Designing a minibinder for molybdopterin synthase catalytic subunit

The target is the molybdopterin synthase catalytic subunit from Rheinheimera.

Target sequence: MPSAPADYQLICRIQHDDFSLEQEYQALLRPDCGAVVLFSGLVREQFQAEPADSLQALELEHYPGMTERAITAIAEQAATRFNVRTITVIHRVGLLSTGAQIVLVGVASAHRADAFSACELIMDFLKNQVPIWKKAHFHSQAQWVDAKATDQAAAARWVQENTL

Starting binder: RRFNLSPETRARVEWAARLVREFAEDIRREQGSAEAQERVFRELFRRYLRQILRDEELPEEVVEELVERIARQ

Predicted structure:
Amino acid sequence: MPSAPADYQLICRIQHDDFSLEQEYQALLRPDCGAVVLFSGLVREQFQAEPADSLQALELEHYPGMTERAITAIAEQAATRFNVRTITVIHRVGLLSTGAQIVLVGVASAHRADAFSACELIMDFLKNQVPIWKKAHFHSQAQWVDAKATDQAAAARWVQENTL
Amino acid sequence: RRFNLSPETRARVEWAARLVREFAEDIRREQGSAEAQERVFRELFRRYLRQILRDEELPEEVVEELVERIARQ
Repeated sequence: MPSAPADYQLICRIQHDDFSLEQEYQALLRPDCGAVVLFSGLVREQFQAEPADSLQALELEHYPGMTERAITAIAEQAATRFNVRTITVIHRVGLLSTGAQIVLVGVASAHRADAFSACELIMDFLKNQVPIWKKAHFHSQAQWVDAKATDQAAAARWVQENTL
Repeated sequence: RRFNLSPETRARVEWAARLVREFAEDIRREQGSAEAQERVFRELFRRYLRQILRDEELPEEVVEELVERIARQ
């Protein structure tokens, strides 16, 4: 009998709409799994010191087809290394305000070590390997009060790299 | 060359190259154009590399050299 079943399940979605942690948690529950790990990534509040300003939104762009392929490949690596039964990766794209959900990684496995390890591997690759590009939007009372500092604080450098 | 990528970064670059190459092959198959395949590979891989190498602070010429070297593989 094989020690690692070949029939793990992957749920991979790239979407603009929000998602429900409760619904995704329920979808991960399996009779043969004693462990479920969820990781939720959020748009974190960020501040600039000069000028005093706060992050209003992240704009996320992906490459349709390629982003899904990259996420699938990452999930397959995790499933090859760890004994998991279900992997969920949901990643949002588009304009996300501060505090919004960005990504969910869920893993169900018989034992907790596999779930923790798979989730960590998936997040490490998602953070640095998946083609999802981010543009930060800062706009506040501090931005319009100091127009020169606001122009300098804008992410003009990475916006230029984005425009091709 | 005046730079050296860590083994971890090199592995990420090589993984990305394989993945983008596979995707570009799908584009070739769909559009029937080797020119489209090469253009998609170079443009997508360059954009991907800039994301991967952001913390390495490598000069643009180094990024372009990596794109050219790997595109020829």

All structures and binding changes here are a model's predictions, not measurements.

What happens with R12D, in the binder's first helix? Predicted binding is essentially unchanged. Arginine rests against target Q129, and aspartate keeps that contact while adding a hydrogen bond to it. Reversing the charge seems to matter little here, and the starting design remains the current lead.

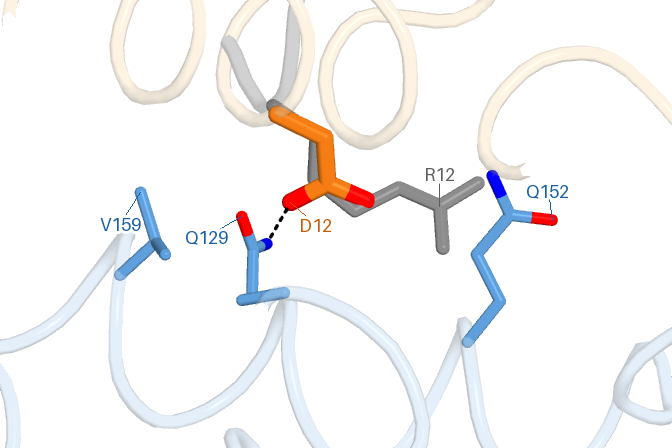
R12D near target Q129, Q152 and V159, with the old side chain gray, the new one orange and target residues blue. Here and below, any dashes link polar atoms that lie close in one sampled model; the discussion ignores those that don't recur across predictions.

How does L19Y, further along that helix, fare? The modelled interface deteriorates sharply, and the mutant cannot be placed reliably. Leucine lies against R69, A70 and A73 on a target helix. The small alanines let the binder approach closely, probably leaving too little room for tyrosine's ring. The edit is dropped.

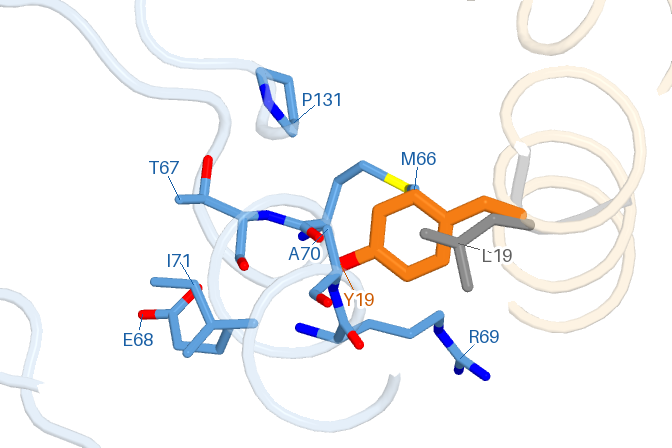
L19Y laid onto the earlier pose, with target M66, R69, A70 and P131.

What does R12L+E22R do in the first helix? It is strongly disfavored by the calculation and set aside. Binder R12 touches target Q129, while binder E22 forms a salt bridge with target R69. Arginine at 22 would bring like charges together, a plausible cost, but the mutant's pose is uncertain and neither edit is tested alone.

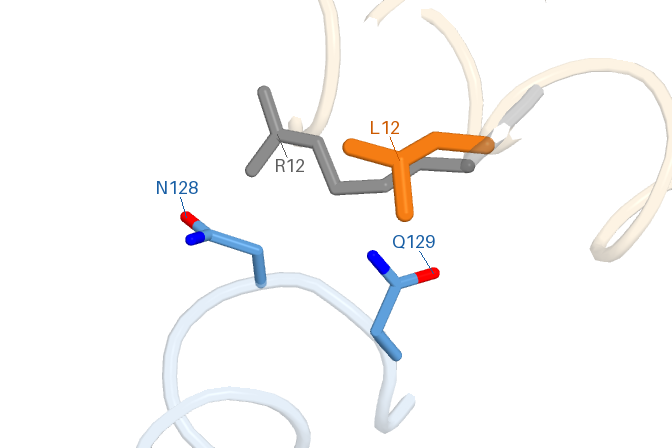
R12L beside target N128 and Q129.

What about V20T+R47N, with an edit in each helix? This mutant is predicted to bind worse and is not kept. Threonine 20 leans on target M66, which valine only grazes, and binder R12 gains a hydrogen bond to the backbone of target N128. Asparagine 47 still meets target W133, but being short and neutral, it loses arginine's salt bridge to target E61. That loss may outweigh the gains.

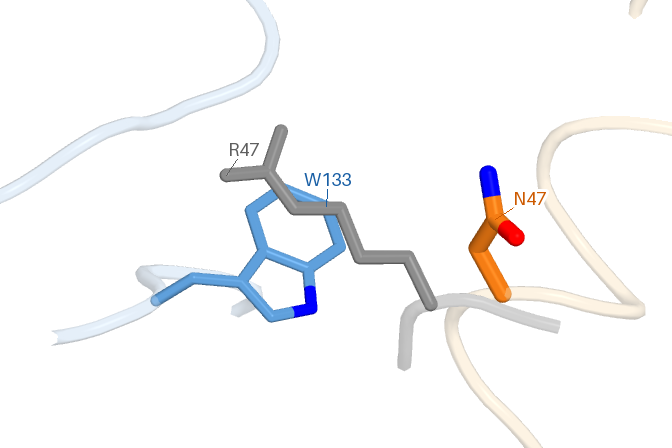
R47N beside target W133.

How does the complex respond to R12I+F23K? The pair is predicted to destabilize it severely, leaving no dependable pose, and is discarded. Binder F23 covers target Y63, G65 and M66. Lysine would replace its flat, nonpolar ring with a flexible, charged chain, which seems a likelier problem than isoleucine beside target Q129.

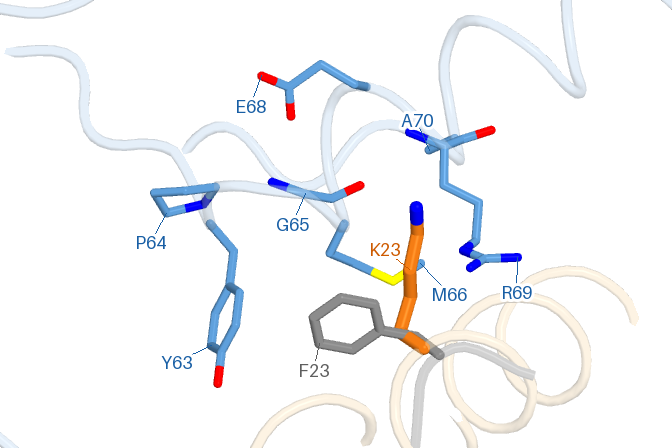
F23K laid onto the earlier pose, with target Y63, G65, M66 and R69.

What follows from R12Q+E22L? The modelled interface deteriorates greatly, with no trustworthy placement, so the current lead stands. Leucine cannot reproduce the salt bridge from binder E22 to target R69. Both mutants that remove this glutamate fare badly, but both also change the residue next to target Q129, so the cause stays open.

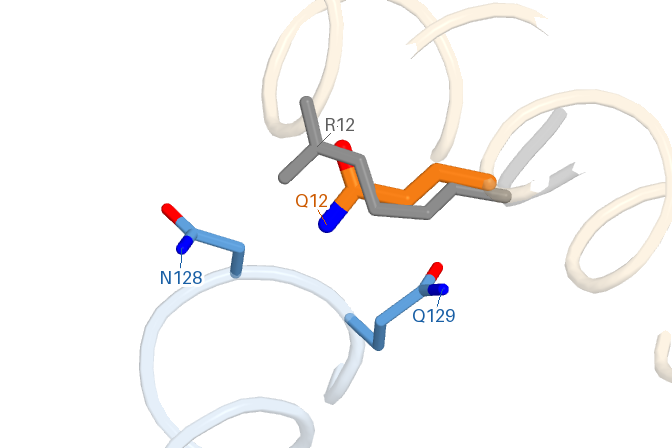
R12Q laid onto the earlier pose, with target N128 and Q129.

What is the effect of L44M, in the second helix? It is disfavored by the calculation and left behind. Leucine nestles among target Y63, M66 and W133, whereas methionine keeps Y63 and M66 but loses W133. Both are hydrophobic, so leucine's branched shape may simply fit better than a flexible, unbranched chain.

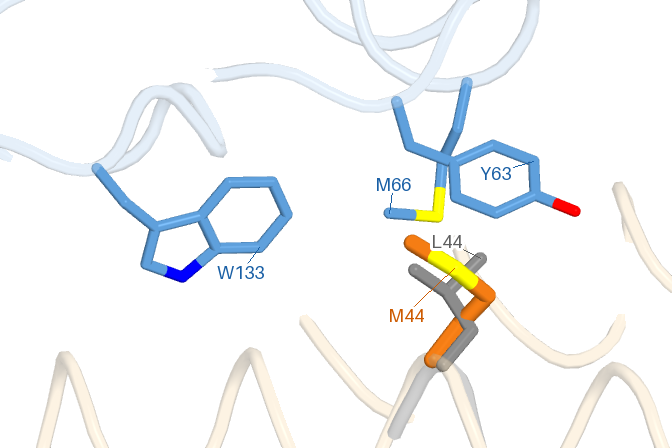
L44M with target Y63, M66 and W133.

Where does Y48S, a turn further along, lead? The mutant is predicted to bind far worse, has no reliable pose and is rejected. Binder Y48 lies across target Q129, V130 and P131 and hydrogen-bonds to the backbone of Q129. Serine retains a hydroxyl, but is probably too short to make that bond or cover the loop.

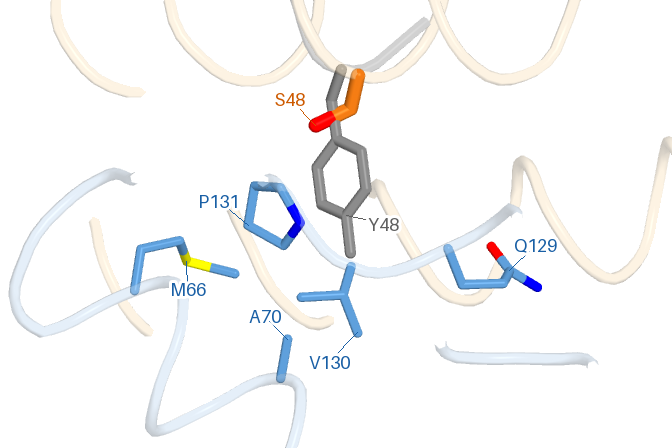
Y48S laid onto the earlier pose, with target Q129, V130 and P131.

How does R47P+I52S turn out in the second helix? It is predicted to destabilize the complex heavily and goes no further. Proline cannot supply arginine's salt bridge to target E61 and tends to break helices. Serine removes a hydrophobic side chain that brushes target N128 and Q129. Either could contribute, and the pose is too uncertain to say more.

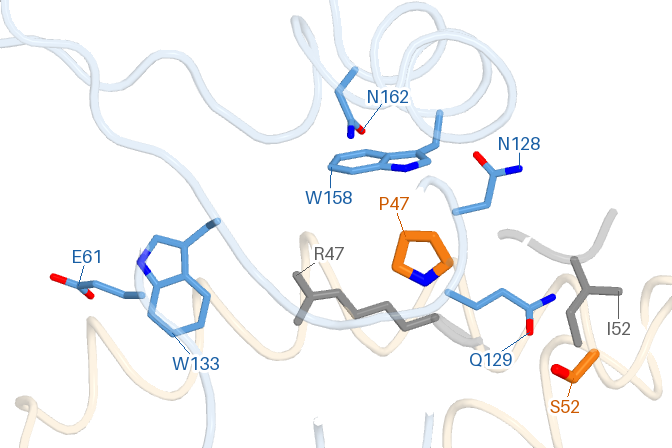
R47P+I52S with target E61, N128, Q129 and W133.

What comes of F23Y+D26L in the first helix? The calculation strongly disfavors it and settles on no clear pose, so neither edit is kept. Tyrosine adds a hydroxyl to the ring lying on target Y63, G65 and M66, where it might be buried without a partner. Leucine also removes the salt bridge from binder D26 to target R69. The two effects cannot be separated.

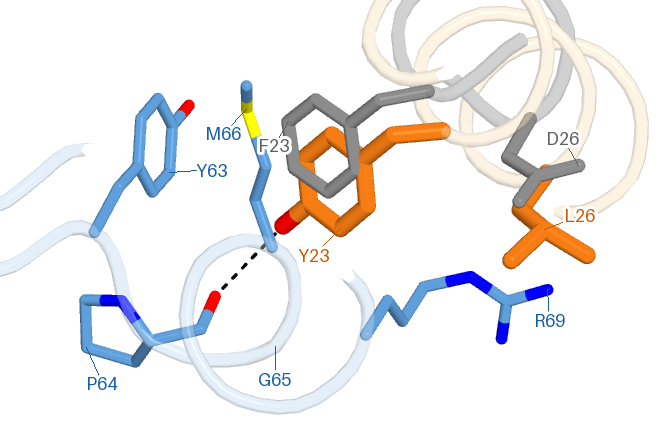
F23Y+D26L with target Y63, G65, M66 and R69.

What does the model make of R47K+Y48F? The modelled interface deteriorates, and the current lead is retained. Lysine touches target W133 and makes a backbone hydrogen bond with it, but lacks the salt bridge to target E61 despite its positive charge. Phenylalanine still covers target Q129 to P131 and reaches M66, but has no hydroxyl to bond with the Q129 backbone. Binder L44 also slips off target W133. Even chemically similar replacements can lose specific contacts.

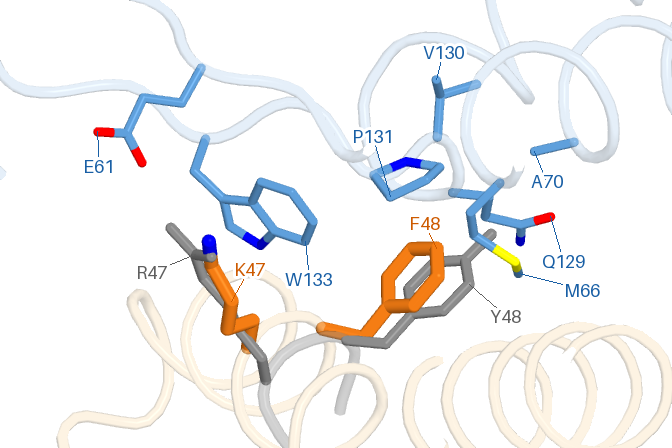
R47K+Y48F with target E61, M66, Q129, P131 and W133.

What happens with I52L, in the second helix? This mutant is predicted to bind far better and becomes the current lead. Isoleucine only skims target N128 and Q129, while leucine settles against Q129. Leucine branches further from the backbone and suits helices better, which may help seat the binder. Binder L44 loses target W133 here too, so that contact seems dispensable. These modest changes do not fully explain so large a gain.

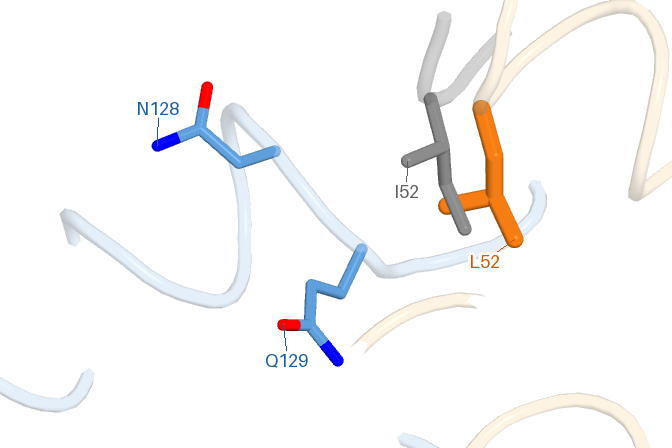
I52L beside target N128 and Q129.

How does W15A+L44Q fare on this background? It is predicted to destabilize the complex greatly, with no credible pose, and is dropped. In the current lead, binder W15 spans target A70, A73, I74 and Q129, and binder L44 rests on target Y63 and M66. Alanine removes a broad ring and glutamine puts a polar amide on a nonpolar patch, so both helices probably lose hydrophobic support.

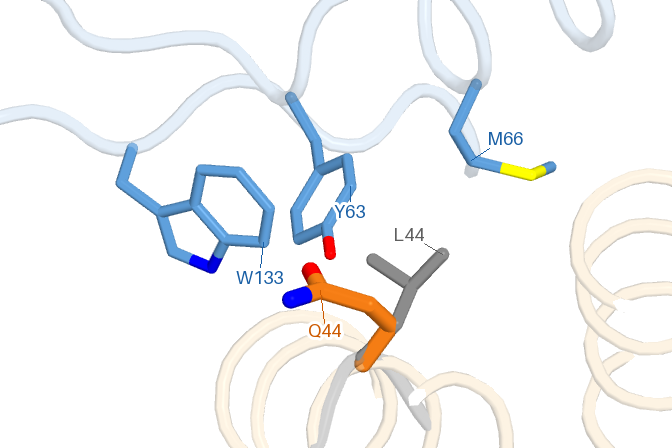
L44Q laid onto the earlier pose, with target Y63, M66 and W133.

What is the result of L19V+R47Y? The modelled interface deteriorates sharply, its arrangement becomes uncertain, and the pair is discarded. Binder L19 now contacts target M66 as well as R69, A70 and A73, a span the shorter valine may not fill. Tyrosine at 47 could in principle lie on target W133, but has no positive charge for target E61.

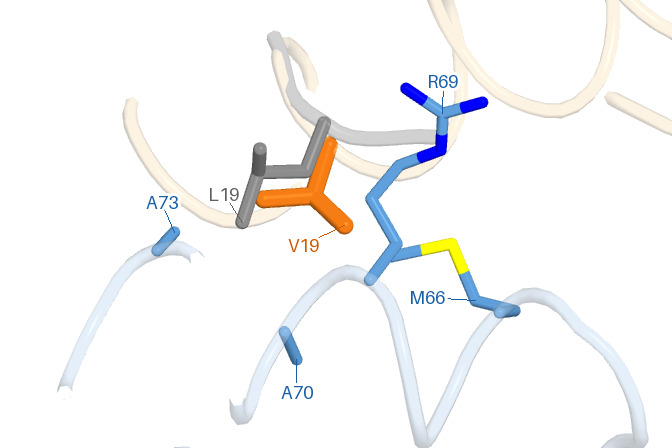
L19V laid onto the earlier pose, with target M66, R69, A70 and A73.

And L19K+R47I? The mutant is predicted to bind much worse, cannot be positioned with confidence and is not adopted. The edits swap chemistry in opposite directions: a charge arrives at the largely nonpolar patch around target A70, while the charge that pairs with target E61 disappears.

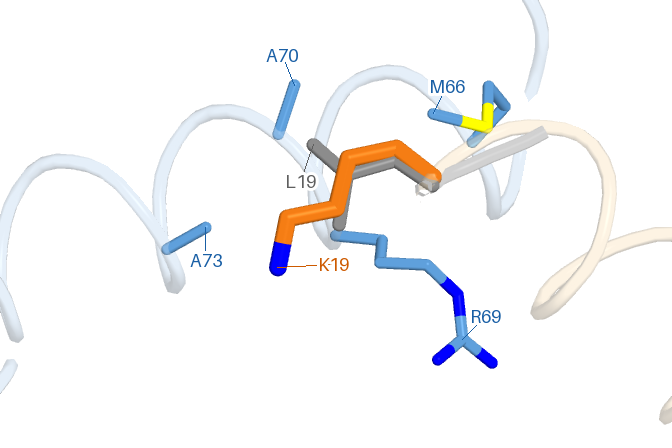
L19K laid onto the earlier pose, with target M66, R69, A70 and A73.

What does L19K do alone? It is strongly disfavored by the calculation, again without a reliable pose, and the current lead stays. Lysine at 19 is therefore enough for a large predicted loss even with binder R47 present. Its charge would probably be partly buried near target R69, which is also positive. Together with the tyrosine result, this suggests the site is selective for both size and polarity.

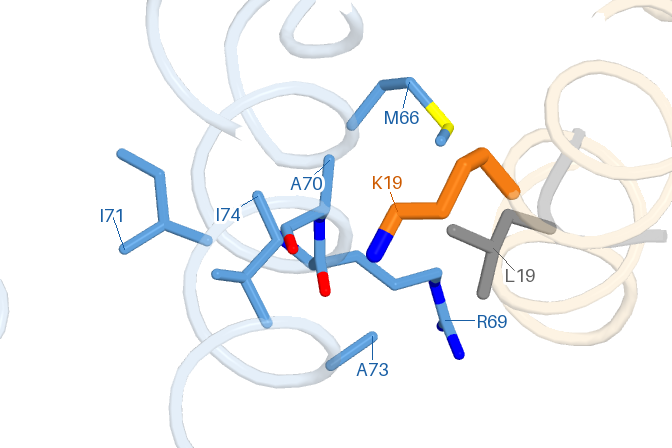
L19K laid onto the earlier pose, with target M66, R69, A70, A73 and I74.

How does E35A+Y48W, in the second helix, compare? The modelled interface improves, and this mutant becomes the current lead. Position 35 has no lasting target contact with either side chain. Tryptophan gives up tyrosine's hydrogen bond to the target Q129 backbone, but extends coverage from Q129 and P131 to M66, A70 and V130. Meanwhile, binder V20 leaves target M66, binder L52 leaves target Q129, and binder Q51 loses its hydrogen bond to target W133. The larger ring, bridging the target's helix and loop, is the likelier source of the gain, though it is not tested alone.

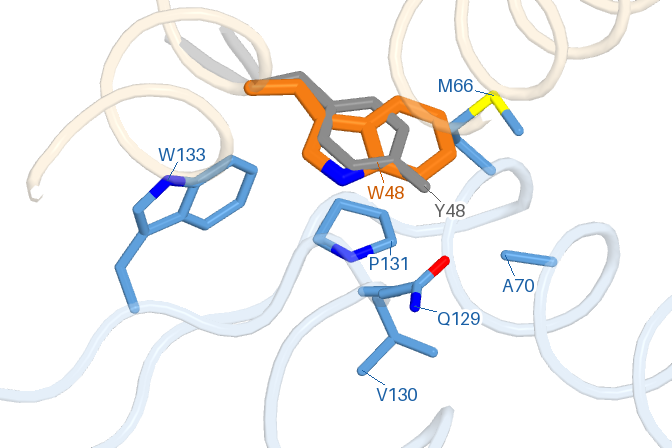
Y48W with target M66, A70, Q129, V130, P131 and W133.

The best design overall carries E35A+Y48W+I52L. It has a confidently modelled interface and is predicted to bind far better than the starting binder.

Final binder: RRFNLSPETRARVEWAARLVREFAEDIRREQGSAAAQERVFRELFRRWLRQLLRDEELPEEVVEELVERIARQ

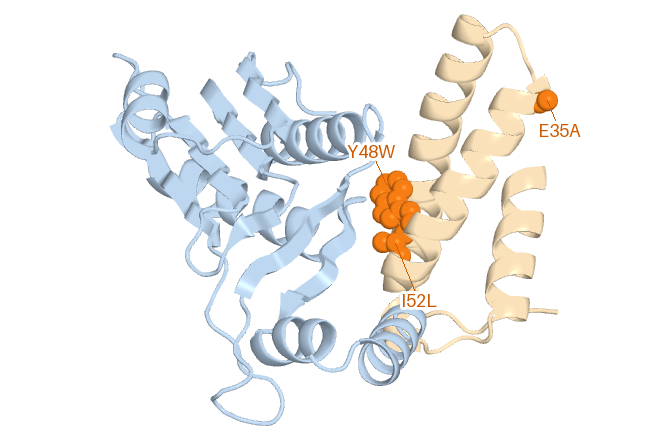
The final complex, with the target pale blue, the binder pale orange and the changed side chains as orange spheres.

The predictions favor a well-fitted hydrophobic core. From the binder's first helix, W15 covers target I74 and Q129, L19 fits against target M66, A70 and A73, and F23 lies over target Y63, G65, M66 and R69. From the second, L44 meets target Y63 and M66, and a large aromatic at 48, tryptophan in the best design, links target M66 and A70 to the Q129 to P131 loop. Leucine is favored over isoleucine at 52, although its direct contact does not persist.

Around that core, the favored design pairs binder R47 with target E61 and binder D26 with target R69, while binder Q51 hydrogen-bonds to the backbone of target V130 and I132. Binder position 12 accepts arginine or aspartate. The calculations argue against tyrosine or lysine at 19, methionine at 44 and serine at 48. With less certainty, because these edits come in pairs, they also discourage replacing R47, removing the acids at 22 and 26, shrinking W15 or L19, and adding polarity at 23 or 44.